# Antibody contacts on a lipoate-protein ligase

The target is lipoate-protein ligase from Candidatus Woesearchaeota archaeon, or possibly one domain of it. Its site is mostly helical, with adjoining loops and a little strand, and is rich in acidic and polar side chains.

Target sequence: MNCIIHKVPNGKLLKVFLDVKEGRIDTIKITGDFFVHPEEAIEELEKHLCGVGIADIEQVVHAFFEQRDVEMVGLTEESLIQVLKDGSRT

Starting antibody Fv: VH: EVQLVESGGGVVQPGGSLRLSCAASGFTISKYSLHWVRQAPGKGLEWVSVIMKSGGTTYYADSVKGRFSISRDDSKNSLYLQMNSLRTEDTALYYCAKEKIGGFSSSGGKREFTVVWGQGTTVTVSS VL: QSVLTQPPSASGTPGQRVTISCSGSSSKIELYPINWYQQLPGTAPKLLIYSDNKRPSGVPDRFSGSKSGTSASLAISGLQSEDEADYYCAAADIFLQWVFGGGTKLTVL

Numbering is sequential along each chain. All structures and binding changes here are computed, not measured. Each variant is compared with the parent sequence, the best design so far.

## CDR-H1, CDR-H3 and the light-chain loops

What is the expected affinity change for the heavy K31H/light L96R variant?

Result: A large predicted decrease. In the parent, heavy Lys31 in CDR-H1 grazes target Glu66, while light Leu96 in CDR-L3 rests against target Ala63 and Gln67. The variant cannot be placed reliably. Arginine may fit poorly beside the nonpolar alanine, but either swap could be responsible.

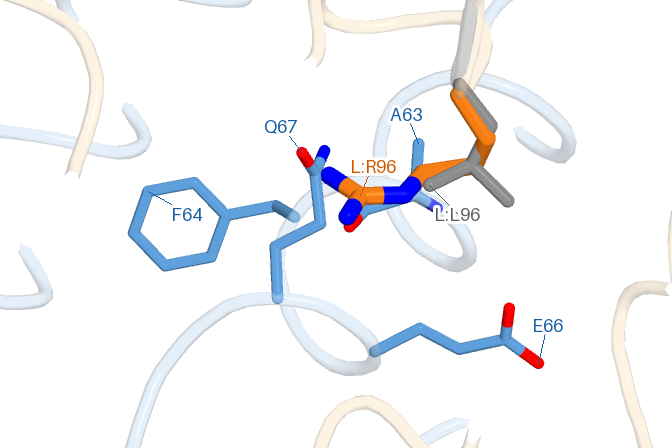
Light L96R overlaid on the parent pose near target Ala63 and Gln67, with the old side chain gray, the new orange and target residues blue. The close-ups each come from a single predicted structure, whose polar contacts are dashed; only those that persist from model to model count as bonds in the text.

Does heavy K100G/I101V make this antibody a weaker binder?

Result: Not weaker; predicted to be stronger, in fact, and both CDR-H3 swaps enter the parent sequence. Heavy Lys100 hydrogen-bonds to the backbone of target Phe65 and lies against Glu66, which glycine only brushes. Heavy Val101 keeps the backbone hydrogen bond to target Glu66 but gives up isoleucine's packing against Gln67 and Arg68.

Elsewhere, heavy Phe113 gains contact with target Gln67, and light Leu31 packs against target His48. Heavy Phe104 leaves target Leu75 and Thr76, and heavy Arg111 loses its salt bridge to target Glu71. Smaller side chains may let the loop settle differently, though neither swap can be credited alone.

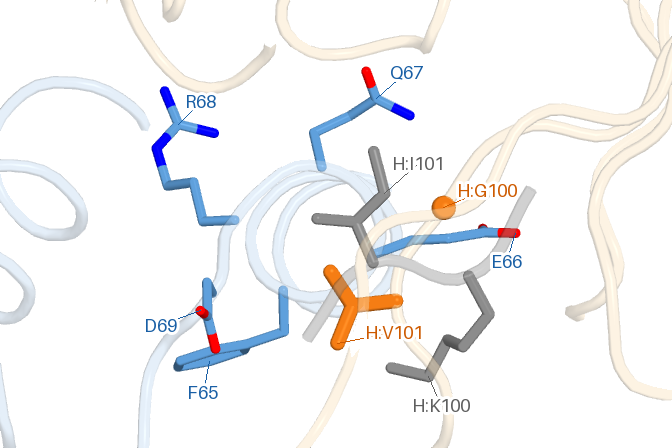
Heavy K100G/I101V beside target residues Phe65 through Asp69.

Is binding gained or reduced with light I94Y/F95K?

Result: Reduced, by prediction. In CDR-L3, light Ile94 touches target His48 and Val60, whereas tyrosine keeps only Val60. Light Lys95 trades phenylalanine's packing against target Asp56 and Val60 for a salt bridge to Asp56. Heavy Phe104 gains target His62 and light Tyr50 bonds to target Asp69, but the lost packing seems to matter more.

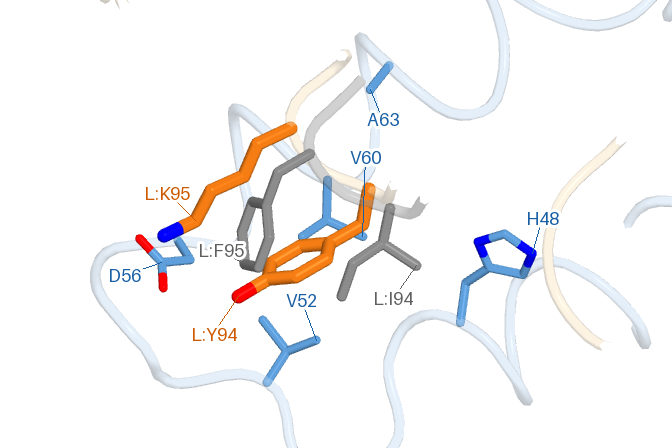
Light I94Y/F95K with target His48, Asp56 and Val60.

What affinity change is expected for heavy S106M?

Result: A large computed decrease. Neither side chain at this CDR-H3 position holds a steady target contact, so the effect may be indirect. Heavy Val101 loses its backbone bond to target Glu66, and light Leu31 its packing against target His48. New contacts from heavy Phe113 to target Glu66 and light Tyr50 to target Asp69 apparently fail to compensate.

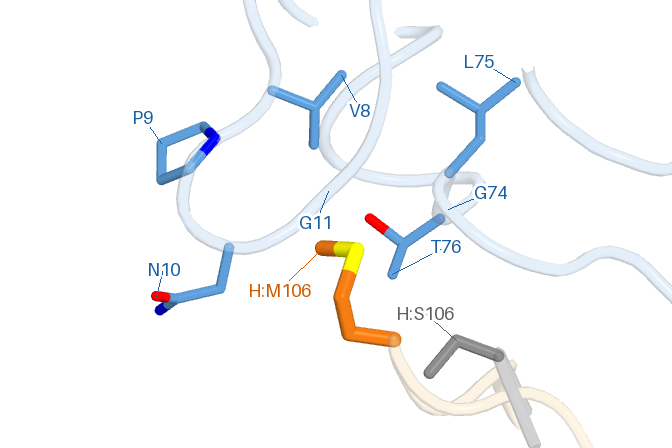
Heavy S106M, with the parent overlaid on the variant's pose, near target Pro9, Asn10 and Leu75.

Would heavy F104L/light I94P make a weaker binder?

Result: Yes, much weaker in the model. Heavy Phe104 has no consistent partner in this parent, while leucine reaches target Phe65 and Met72. Light Pro94 keeps target Val60 but loses His48, as does light Leu31, while light Phe95 picks up target Gln59. Lost His48 packing and proline's constrained backbone are plausible causes, but the swaps are not tested separately.

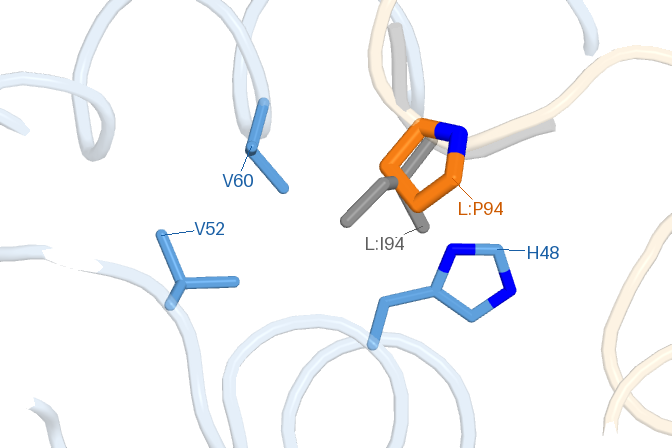
Light I94P with target His48, Val52 and Val60.

Is binding gained or reduced with light P33Y/F95A?

Result: Sharply reduced, as modelled. Light Pro33 in CDR-L1 sits against target Arg68, and light Phe95 covers target Asp56 and Val60. No dependable arrangement emerges for the variant. Tyrosine might crowd the first contact, while alanine is probably too short for the second.

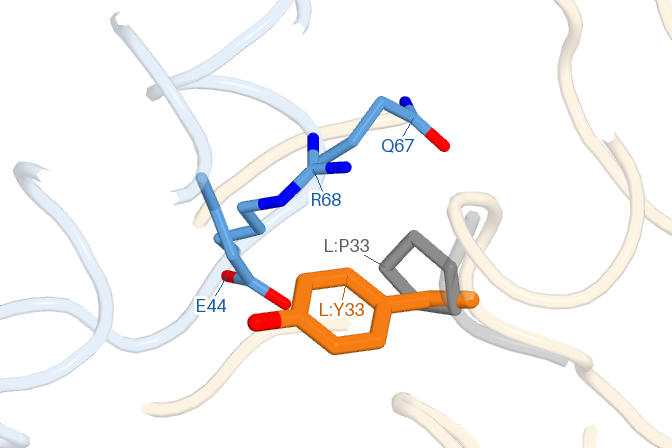
Light P33Y overlaid on the parent pose near target Glu44, Gln67 and Arg68.

What is the expected affinity change for light I94W?

Result: A large predicted decrease. Isoleucine fits against target His48 and Val60, and with tryptophan the antibody's placement becomes uncertain. This single swap suggests that the spot suits a compact, branched hydrophobic side chain, consistent with the tyrosine and proline variants.

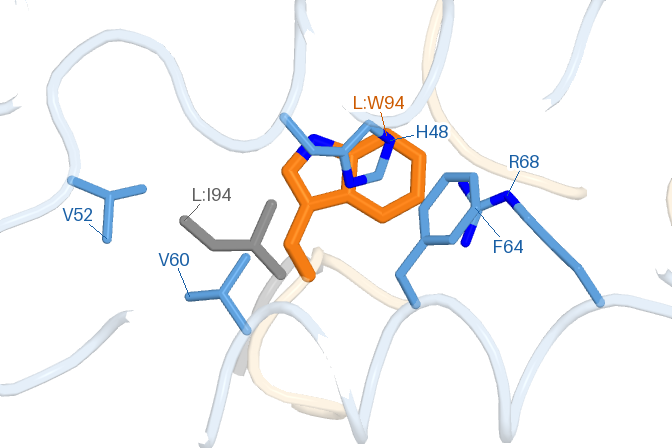
Light I94W overlaid on the parent pose near target His48, Val52 and Val60.

## Heavy-chain loops around target Glu66 to Asp69

Does heavy S33N weaken binding?

Result: Yes, predicted binding is far weaker. Heavy Ser33 in CDR-H1 hydrogen-bonds to target Glu66 through both backbone and side chain. The variant yields no trustworthy complex. Asparagine can also donate hydrogen bonds, but may be too large for this geometry.

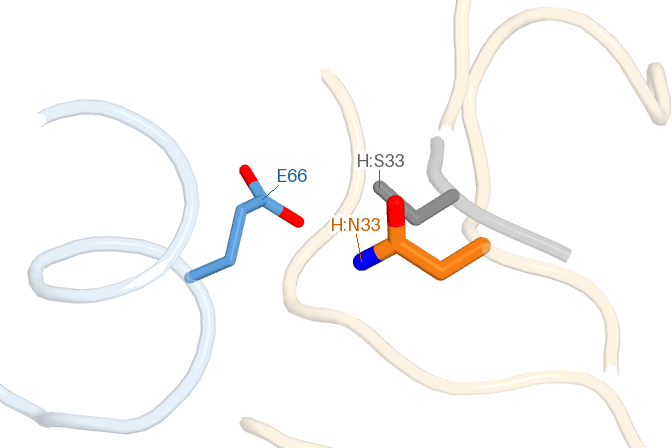
Heavy S33N beside target Glu66.

Is binding gained or reduced with heavy Y32F?

Result: Neither; computed binding is about the same, and the parent keeps tyrosine. Both rings in CDR-H1 only skim target Glu66, so the hydroxyl appears to contribute little.

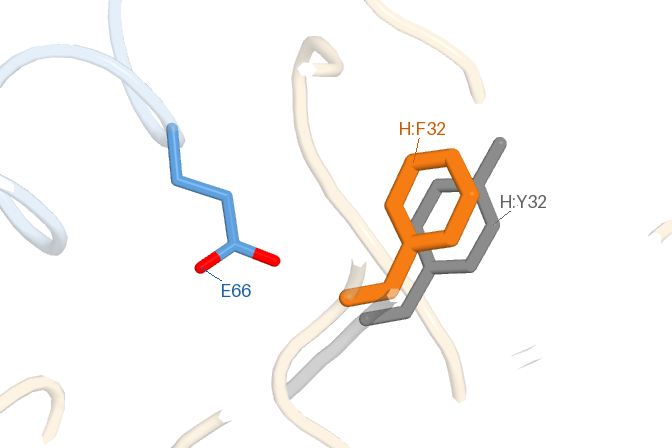
Heavy Y32F beside target Glu66.

What affinity change is expected for heavy R111Y?

Result: A large modelled decrease. Heavy Arg111 in CDR-H3 makes only glancing contact with target Asp69, and the variant has no reliable placement. The contacts do not explain so large a loss, though positive charge near this acidic loop may matter.

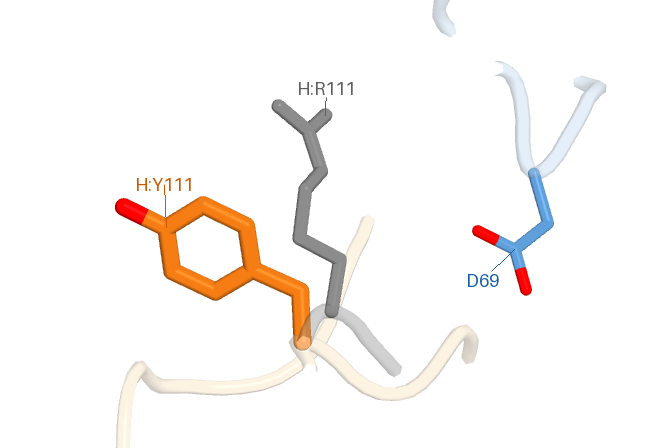
Heavy R111Y overlaid on the parent pose near target Asp69.

Is the heavy E99W variant a weaker binder?

Result: Not weaker, just about equivalent by prediction, and it is not carried forward. Heavy Glu99 in CDR-H3 brushes target Glu66 and Gln67. Tryptophan's backbone bonds to Gln67, but light Leu31 loses its packing against target His48, perhaps cancelling the benefit.

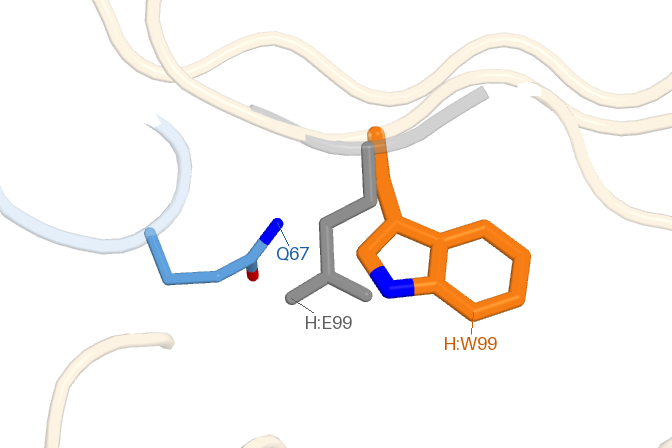
Heavy E99W beside target Gln67.

Is binding gained or reduced with heavy K53R?

Result: Gained, in the model, and this CDR-H2 swap joins the parent sequence. Lysine lies against target His62 and Glu66. Arginine keeps the Glu66 packing, hydrogen-bonds to the His62 backbone and forms salt bridges with target Glu66 and Glu77. Since the charge is unchanged, the gain probably reflects the reach and multiple hydrogen-bond donors of its guanidinium group.

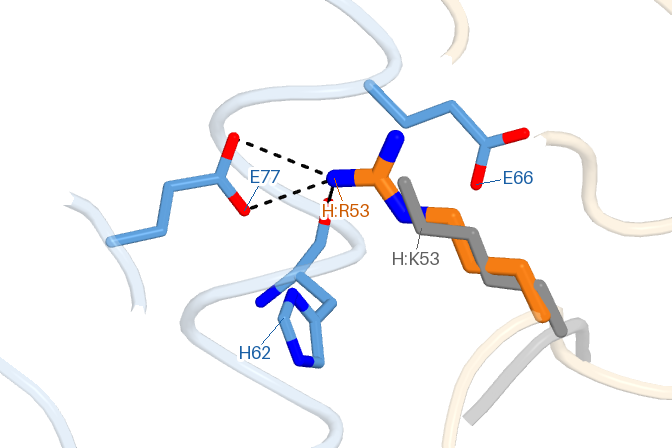
Heavy K53R with target His62, Glu66 and Glu77.

## Along the target helix and its adjoining loop

What is the expected affinity change for heavy S105L/light P33D?

Result: A large predicted decrease. Heavy Ser105 in CDR-H3 lightly touches target Met72, Thr76 and Glu77, while light Pro33 rests on target Arg68. Aspartate could in principle pair with that arginine, yet no convincing complex appears. Either lost proline packing or added leucine bulk could be the cause.

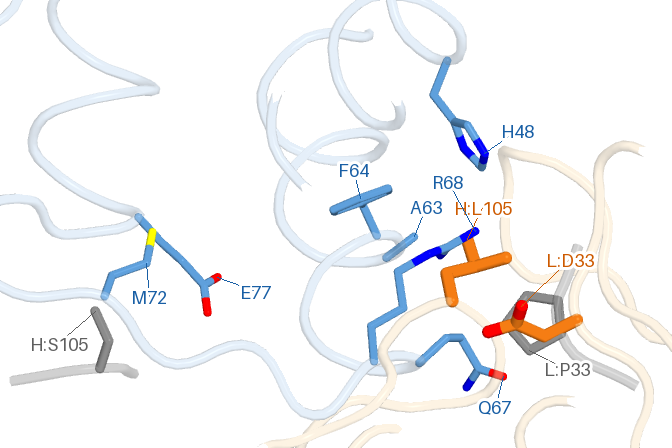
Heavy S105L/light P33D overlaid on the parent pose, with target Arg68, Met72 and Glu77.

Does heavy T57S/E99L make a weaker binder?

Result: No, predicted binding is roughly equal, and the parent stays. Heavy Ser57 in CDR-H2 keeps threonine's hydrogen bond to target Gln59 without its packing. Heavy Leu99 has no steady contact, where glutamate's are already faint. Heavy Arg53 loses its bond to target His62 and salt bridge to Glu66. Possibly offsetting this, heavy Val101, Gly102 and Arg111 gain contacts with target Gln67, Glu66 and Asp69, respectively.

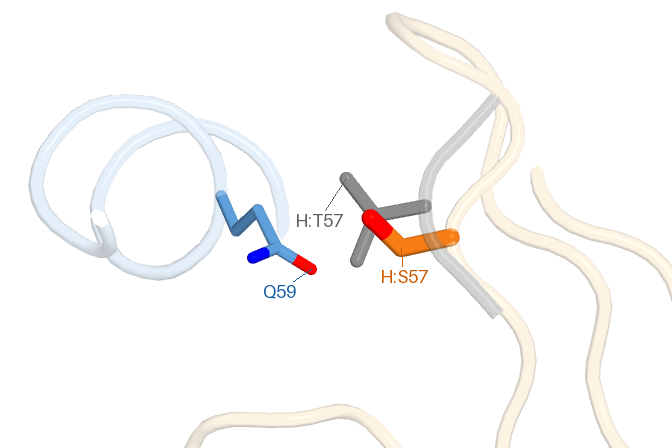
Heavy T57S beside target Gln59.

Is binding gained or reduced with heavy S33T?

Result: Greatly reduced, as computed. Threonine keeps the side-chain hydrogen bond to target Glu66 but loses the backbone one, and heavy Arg53 loses its bond to target His62. Heavy Phe104 gains target Met72 and light Leu96 gains target Glu66, without rescuing the variant. As with asparagine, extra bulk seems to disturb serine's close fit.

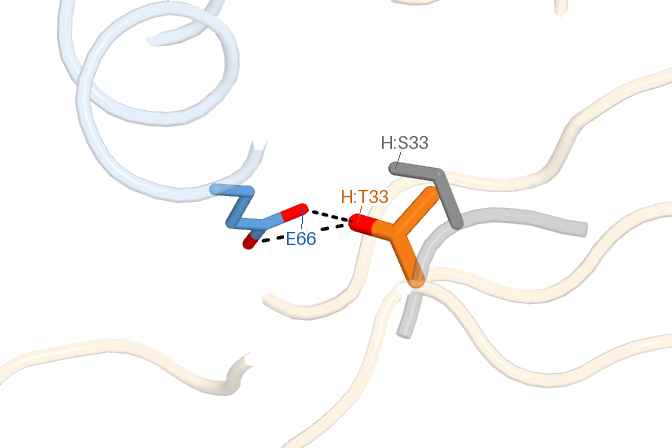
Heavy S33T beside target Glu66.

## The whole interface

The best design carries heavy K53R/K100G/I101V. It is predicted to bind far better than the start, with moderate confidence in its modelled interface.

Final sequence: VH: EVQLVESGGGVVQPGGSLRLSCAASGFTISKYSLHWVRQAPGKGLEWVSVIMRSGGTTYYADSVKGRFSISRDDSKNSLYLQMNSLRTEDTALYYCAKEGVGGFSSSGGKREFTVVWGQGTTVTVSS VL: QSVLTQPPSASGTPGQRVTISCSGSSSKIELYPINWYQQLPGTAPKLLIYSDNKRPSGVPDRFSGSKSGTSASLAISGLQSEDEADYYCAAADIFLQWVFGGGTKLTVL

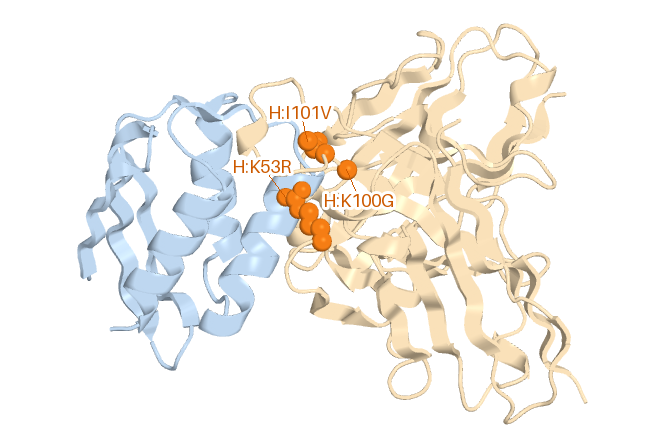
The final complex, with the target pale blue, the binder pale orange and side chains changed from the start as orange spheres.

The predictions favor a heavy chain organized around target Glu66: serine at 33 for close hydrogen bonding, arginine at 53 reaching Glu77 as well, and the small Gly100/Val101 pair preserving a backbone bond. Heavy positions 32, 57 and 99 tolerate the swaps tried.

On the light chain, they favor nonpolar packing: Ile94 against target His48 and Val60 and, on evidence from paired swaps only, Phe95 against target Asp56 and Val60, Leu96 against target Ala63 and Gln67, and Pro33 against target Arg68. They disfavor charges at these last three positions and extra bulk at heavy 33 or light 94. Heavy Ser106 and Arg111 also appear worth keeping, despite making little direct contact.